The target is an ECF-subfamily RNA polymerase sigma-24 subunit from Porphyromonas, or possibly one domain of it: MDGATFIQTYVPLRPTILQVCMALLSNEMEAEDVTQDVLIKLWEQRDHLEEVASPKAYAIRIARNKCIDTLRAPAQRLRNAEEPTELEMPLVTTTPQEQLIAKEQLARIDDWVATLPEQQQEVWRLRQEMMLTNDETAQRMGLKEVTVRSMISRLRKEARALFADMKP

The starting design is a helical minibinder of 87 residues: GERRLGEFAERLKRIIRRRLKRRSPELEEEVERILRTSDSVESVVEELVKLADKPSSRAGVLIAEIAHAILQAANRGESDEEVVRRI

This is the structural model for those sequences.
């Protein structure tokens, strides 16, 4: 993805990303820092963003994951609060309509991923949701890097074809 | 139709200089060159996009944010004060 396309696609998501981070973090300065880190991460990986089915849903997922990591890093007294619960971290946007659209987009992608073979689900999670490299993913899964690269390339093409209607 | 840079020139220079000096002072000279040599909003944005591909990821994102704000303000006919608030 070239710089002009990134400017028109992902830079406008900054307010949405910040709102998600503000809802998950109680500190405005931390929320601003995480928001900037999300945009930096997206910028660094922009060559792989053309295959993303929903830029908004993707950015929100990265923001949520980074906020969760921020909450878990500093305090042992919060360890029990970080344990899995039935309550999910909230997906927060500027308006109720935006919240509904983002939730529906994430749900459609999650439903499709759940139909994949387990190995492909894990490749998708590590590469697409956690943004590990092909080499890091291959090491974690005990696969060859070329195998991971082939799998994610095919999955991204399939996702783009299935969810082409999510982008405005 | 290209949108004219003249009515934004001095305020754009001031805004961009302040933002880059705080976050990426090493790029200030390159941005000043672009502002001095470009005669339209579209030309400034195009040159900023090219510049954004060269520096560190942090500086590149900052430049992309500035280019978006300039383009948005030009498309909406915003005043210089409104542009400052967005940047």
């Amino acid at each position: 993805m070239d710089g002009a396309t990134f400017i028109q696609t992902y830079v406008p998501l900054r307010p949405t990303i910040l709102q998600v981070c503000m809802a998950l973090l109680s500190n405005e300065m931390e929320a601003e820092d995480v928001t900037q880190d999300v945009l930096i991460k997206l910028w660094e990986q922009r060559d792989h963003l053309e295959e993303v089915a929903s830029p908004k849903a993707y950015a929100i997922r990265i923001a949520r994951n980074k906020c969760i990591d921020t909450l878990r890093a500093p305090a042992q007294r919060l360890r029990n609060a970080e344990e899995p619960t039935e309550l999910e971290m909230p997906l927060v946007t500027t308006t109720p309509q935006e919240q509904l659209i983002a939730k529906e987009q994430l749900a459609r992608i999650d439903d499709w991923v759940a139909t994949l073979p387990e190995q492909q689900q894990e490749v998708w999670r590590l590469r697409q949701e956690m943004m590990l490299t092909n080499d890091e993913t291959a090491q974690r899964m005990g696969l060859k890097e070329v195998t991971v690269r082939s799998m994610i390339s095919r999955l991204r093409k399939e996702a783009r074809a299935l969810f082409a209607d999510m982008k405005p | 139709g290209e949108r004219r840079l003249g009515e934004f020139a001095e305020r754009l220079k001031r805004i961009i200089r302040r933002r880059l000096k705080r976050r990426s002072p090493e790029l200030e000279e390159e941005v000043e060159r672009i502002l001095r040599t470009s005669d339209s909003v579209e030309s400034v944005v195009e040159e900023l996009v090219k510049l954004a591909d060269k520096p560190s990821s942090r500086a590149g994102v900052l430049i992309a944010e500035i280019a978006h704000a300039i383009l948005q303000a030009a498309n909406r006919g915003e005043s210089d004060e409104e542009v400052v608030r967005r940047i």

The structures and binding effects described here, however plausible, are computed predictions and have not been measured.

The binder meets the target with its third and fourth helices. From the third, Val49 rests on target Gly3 and Ala4, Ala52 touches Trp43, and Asp53 forms a salt bridge with Arg46. The fourth lays Ser57, Arg58, Val61, Ala64, Glu65 and His68 across a largely nonpolar patch with charged edges. Each variant is built on and compared with the template, the best design so far, which is initially this one.

Binder Arg58 leans on target Ile40, and Val61 sits against Leu39, Ile40 and Trp43. Is the binder worse with alanine in place of Arg58 and threonine in place of Val61?

Yes, it is predicted to bind worse, and no reliable pose emerges. Shortening one side chain and making the other polar probably weakens the cover over Ile40, though the two effects cannot be separated.

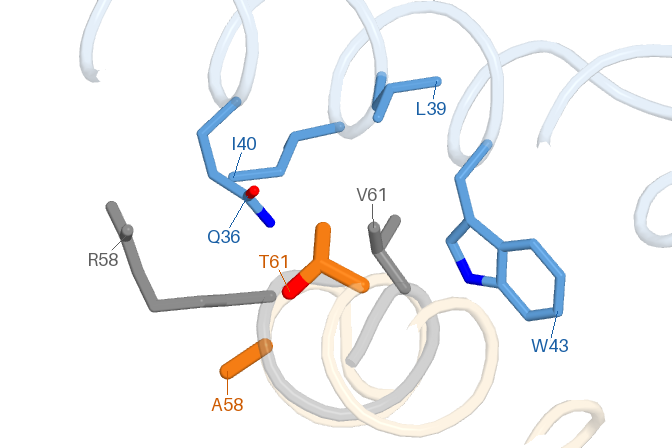
Alanine 58 and threonine 61 overlaid on the template's pose near Gln36, Leu39, Ile40 and Trp43, with old side chains gray, new ones orange and target residues blue. Dashes in these pictures mark polar contacts in a single prediction; the discussion ignores those that don't recur across predictions.

What is the verdict on valine in place of binder His68, which lies against target Ile7, Val11 and Pro12?

Detrimental, by prediction, with the binder's placement left uncertain. Valine suits nonpolar neighbors in principle, but its short, branched shape may be a poor substitute for a flat ring.

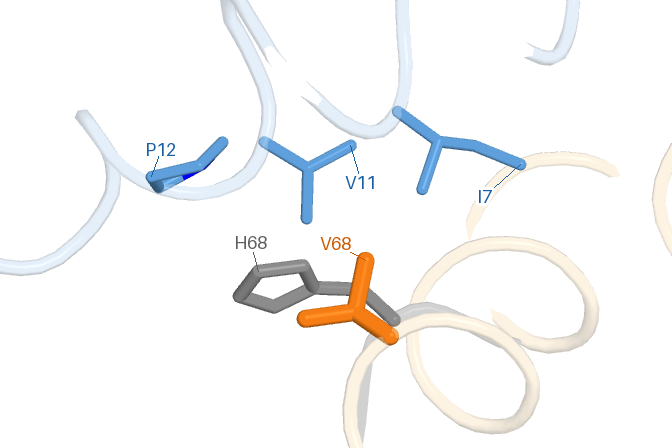
Valine 68 overlaid on the template's pose beside target Ile7, Val11 and Pro12.

Binder Ala64 and His68 both touch target Ile7. What consequence do glutamine in place of Ala64 and aspartate in place of His68 have for binding?

Predicted binding becomes much weaker, and no dependable pose is found. Pressing an amide and a negative charge against nonpolar surface would strip them of water with little in return, so either could contribute.

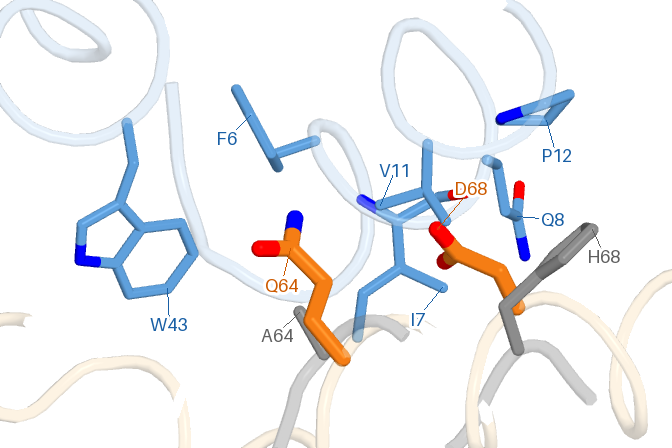
Glutamine 64 and aspartate 68 overlaid on the template's pose near target Phe6, Ile7, Val11, Pro12 and Trp43.

Is asparagine in place of binder Glu65, the salt-bridge partner of target Arg14, a gain-of-affinity substitution?

No, it reduces the computed affinity, and the pose is uncertain. Asparagine is uncharged and one carbon shorter, and may not reach a polar partner here.

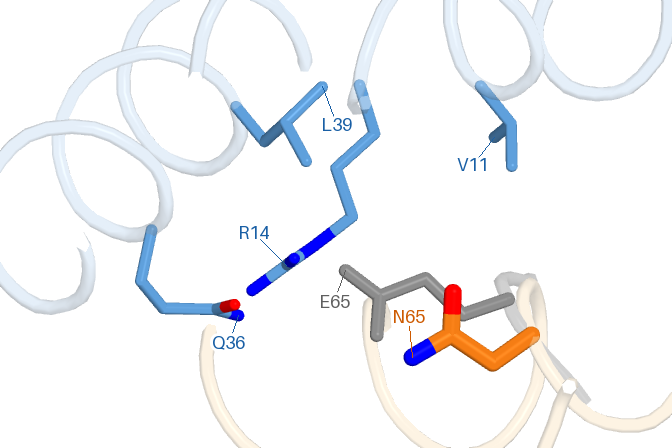
Asparagine 65 overlaid on the template's pose near target Val11, Arg14, Gln36 and Leu39.

Binder Ser57 hydrogen-bonds to target Glu44, while Glu65 pairs with Arg14. Does the design bind worse with threonine in place of Ser57 and serine in place of Glu65?

Yes, it is expected to bind worse, and it lacks a trustworthy pose. Serine is shorter even than asparagine, which could suffice as an explanation, but threonine's extra methyl group may also matter.

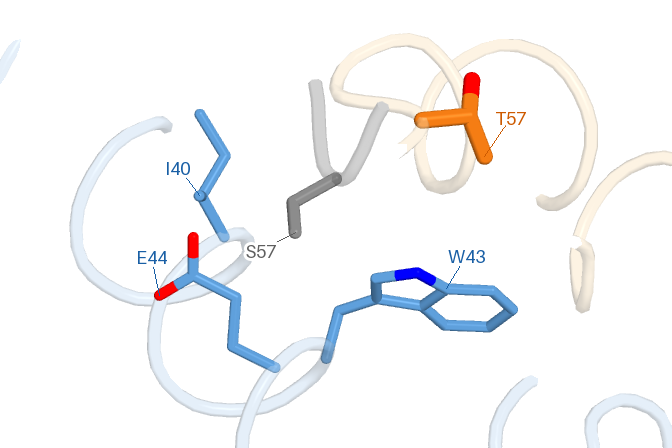
Threonine 57 overlaid on the template's pose near target Ile40, Trp43 and Glu44.

And the verdict on leucine in place of binder Ala64, which touches only target Ile7, together with glutamine in place of Glu65, the partner of Arg14?

Strongly beneficial in the prediction, and this variant becomes the template. Leu64 reaches target Gly3, Phe6, Ile7 and Trp43, while Gln65 trades the salt bridge for a hydrogen bond to Gln36. Binder Arg58 gains a salt bridge with Asp37, although Ala52 leaves Trp43 and Ser57 loses its hydrogen bond.

Leucine plausibly fills a hydrophobic hollow that alanine left open, and glutamine keeps glutamate's reach. Since they arrive together, neither can take sole credit.

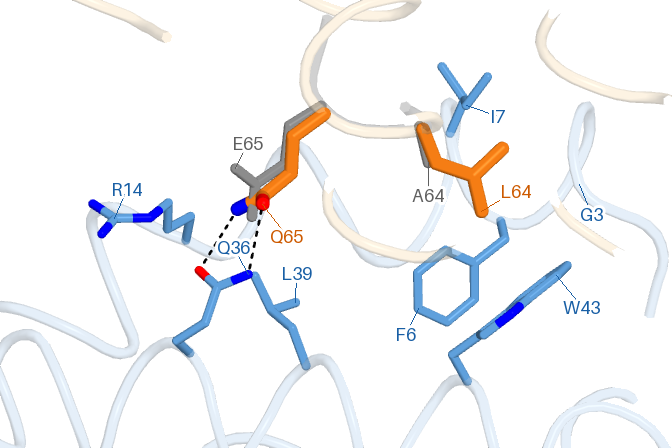
Leucine 64 and glutamine 65 with target Gly3, Phe6, Ile7, Arg14, Gln36, Leu39 and Trp43.

Binder Ile70 has no lasting contact with the target. What does valine in place of Ile70 do to binding?

Modelled binding becomes stronger, so the template now carries Val70 along with Leu64 and Gln65. Valine makes no steady contact either, and the only new encounter puts binder Arg19 near the like-charged target Arg14. The contacts do not explain the gain.

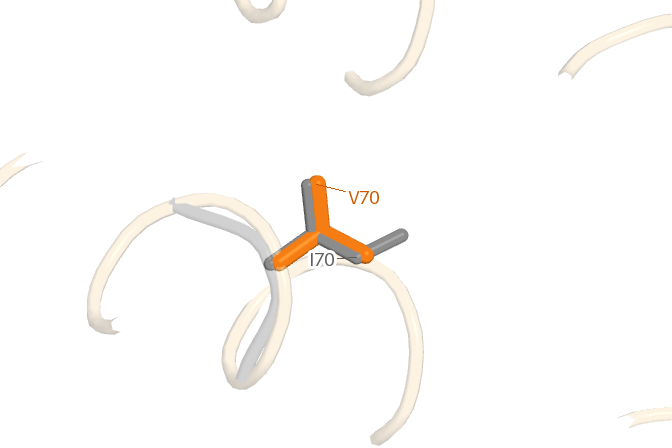
Valine in place of Ile70, with no target residue close enough to be drawn.

In this template, binder Asp53 pairs with target Arg46, and His68 touches Ile7 and Val11. Do glutamate in place of Asp53 and arginine in place of His68 raise affinity?

No, predicted affinity falls sharply. The pose shifts, Glu53 lies against Trp43 without the salt bridge, and Arg68 touches Pro12 as well as Ile7 and Val11. A lost ion pair and a charge on nonpolar surface are both possible causes.

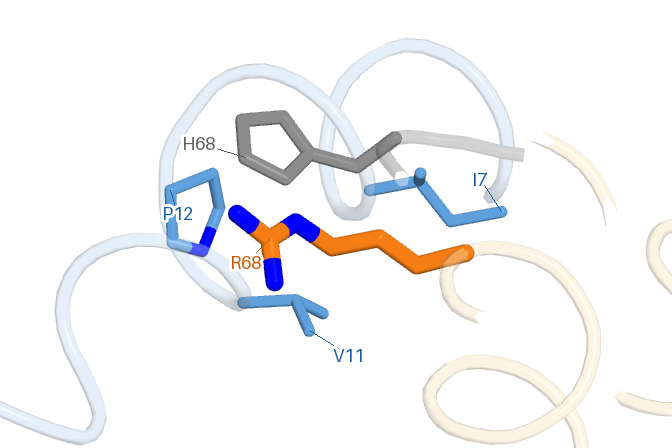
Arginine 68 beside target Ile7, Val11 and Pro12.

Binder Arg58 contacts target Asp37 and Ile40, and Gln65 hydrogen-bonds to Gln36. Is the design a poorer binder with lysine in place of Arg58 and methionine in place of Gln65?

Yes, far poorer by computation. Lys58 gives up both contacts for a backbone hydrogen bond with Gln36, and Met65 rests on Arg14. Binder Val61 moves from Trp43 toward Gln36, Val49 picks up Trp43, and Ser57 leaves Glu44. Lysine lacks arginine's broad charged group and methionine lacks glutamine's amide, so the pair probably loosens the hold on this polar edge.

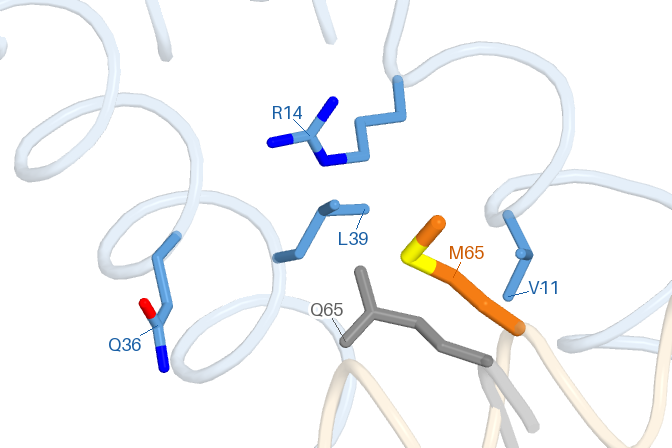
Methionine 65 among target Val11, Arg14, Gln36 and Leu39.

What is the verdict on arginine in place of binder His68 alone, at its spot against target Ile7 and Val11?

Highly detrimental, as modelled. Arg68 keeps both neighbors and adds Pro12, so touching more residues is no guarantee of a better fit. With valine also faring poorly, the site seems to prefer a compact, largely neutral ring.

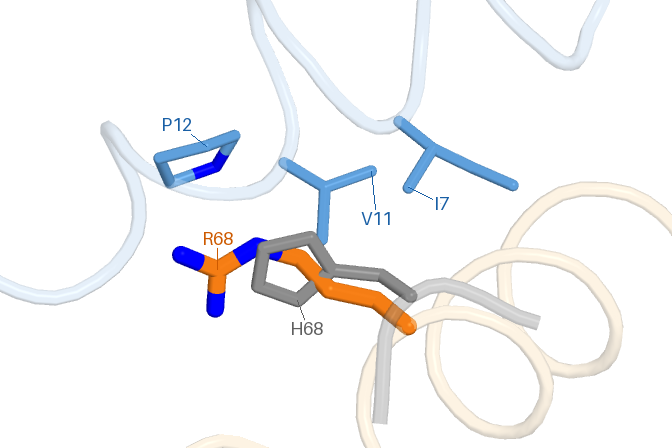
The lone substitution of arginine for His68, with target Ile7, Val11 and Pro12.

Binder Lys50, in the third helix, holds no steady target contact. What follows from arginine in place of Lys50 combined with arginine in place of His68, the neighbor of target Ile7 and Val11?

Binding is predicted to become much weaker. Arg50 finds no steady partner, and Arg68 again touches Ile7, Val11 and Pro12. Arg68 causes a large loss by itself, so it likely accounts for this one.

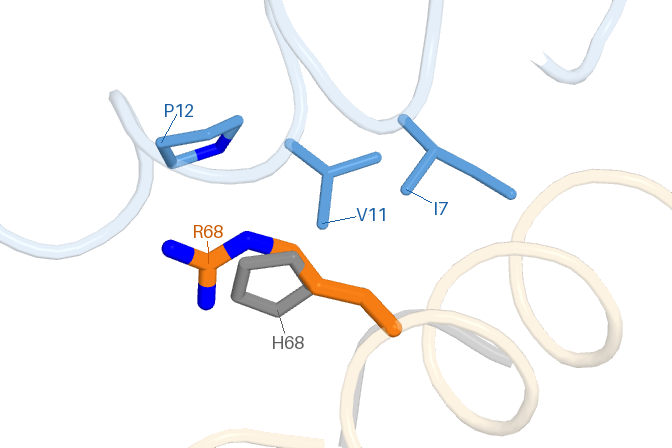
Arginine 68 in the double variant, next to target Ile7, Val11 and Pro12.

Does alanine in place of binder Gly60, which only grazes target Trp43, improve affinity?

No, the expected affinity drops. The added methyl group settles against Trp43, but the Asp53 salt bridge with Arg46 disappears and Leu64 loses Phe6. Although alanine generally stabilizes helices, here it may disturb a close fit.

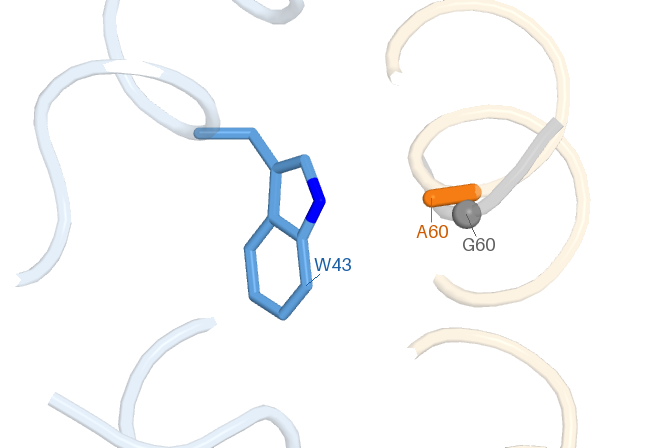
Alanine 60 beside target Trp43.

Binder Val49 rests on target Gly3. Is binding worse with alanine in place of Val49?

Yes, the prediction is worse. Ala49 touches Gly3 and Ala4 in a shifted pose that also brings binder Ala67 onto Ile7. Valine's bulk may help seat the third helix against these small target residues.

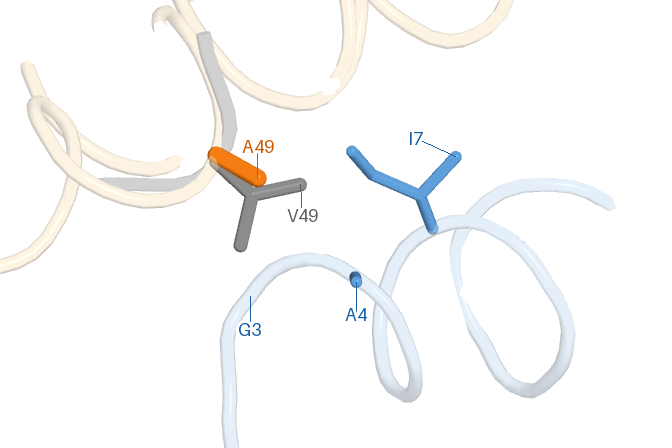
Alanine 49 with target Gly3, Ala4 and Ile7, the old binder overlaid on the new pose.

The verdict on tyrosine in place of binder Ser57, which sits against target Glu44?

Severely detrimental in the model, with no credible pose. There is probably too little room for an aromatic ring, which would also fit the earlier loss in the variant carrying threonine here.

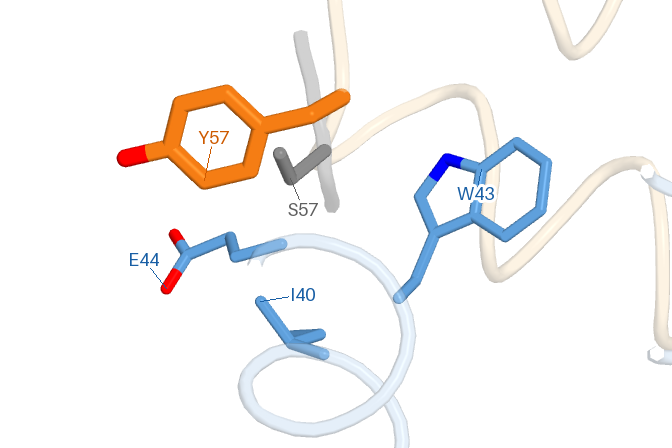
Tyrosine 57 overlaid on the template's pose near target Ile40, Trp43 and Glu44.

Binder Gly60 and Ala67 just brush target Trp43 and Ile7, respectively. How does binding respond to alanine in place of Gly60 and glycine in place of Ala67?

Computed binding becomes weaker. The pose shifts, leaving Ala60 without a steady contact and Gly67 only skimming Ile7. Binder Val45 gains Ala4, and Val49 and Ala52 gain Trp43, but Ser57 leaves Glu44 and Arg58 loses its salt bridge. Ala60 is unfavorable alone, so glycine's share is unclear.

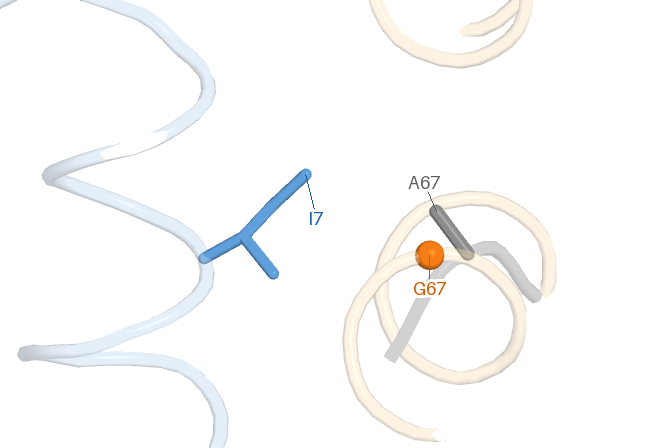
Glycine 67 near target Ile7.

Binder Arg3, in the first helix, has no steady target contact, while Asp53 pairs with target Arg46. Is there an affinity gain from glutamate in place of each?

No, the pair lowers predicted affinity. Glu3 makes no steady contact, and Glu53 keeps the salt bridge while also touching Trp43. These contacts offer no clear reason for the loss, and neither substitution is tested alone.

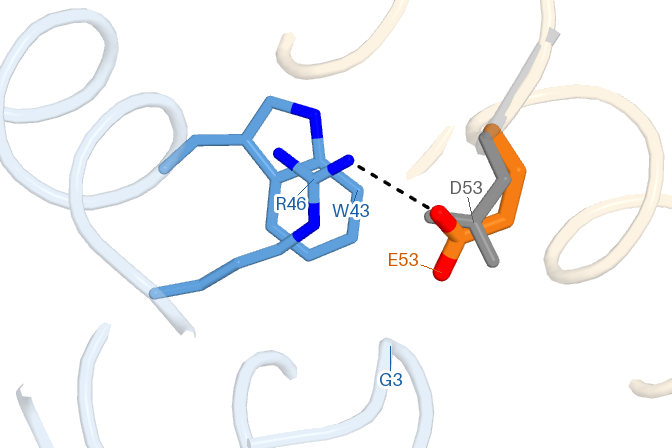
Glutamate 53 with target Gly3, Trp43 and Arg46.

The best design overall carries Leu64, Gln65 and Val70, has a confidently modelled interface, and is predicted to bind far better than the start: GERRLGEFAERLKRIIRRRLKRRSPELEEEVERILRTSDSVESVVEELVKLADKPSSRAGVLILQIAHAVLQAANRGESDEEVVRRI

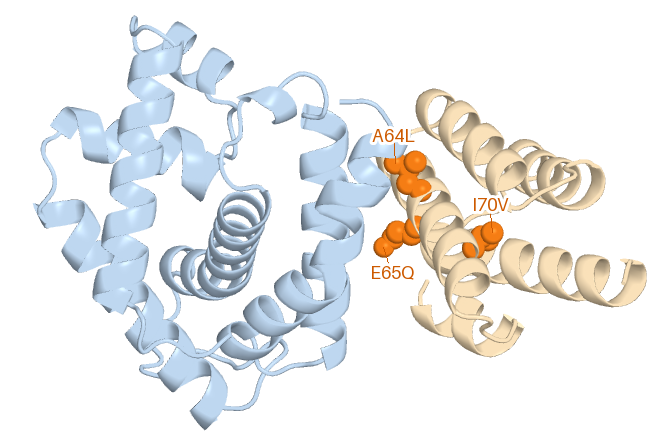
The whole final complex, with the target pale blue, the binder pale orange and side chains that differ from the start as orange spheres.

What, then, does this target want from a binder?

The predictions favor a hydrophobic center, with binder Val61 on target Leu39, Ile40 and Trp43, and Leu64 among Gly3, Phe6, Ile7 and Trp43. Flanking it, they favor histidine at 68 against Ile7 and Val11, and valine at 49 against Gly3. At the polar edges, the best design pairs binder Asp53 with Arg46, Arg58 with Asp37, and Gln65 with Gln36, though these preferences rest largely on combined substitutions. Valine at 70 is favored for reasons the contacts do not reveal.

The predictions argue against bulk at 57, even a methyl group at 60, a short side chain at 65, and charge at 68. Variants with polar residues at 61 or 64 also fare poorly, though only in combination with other changes.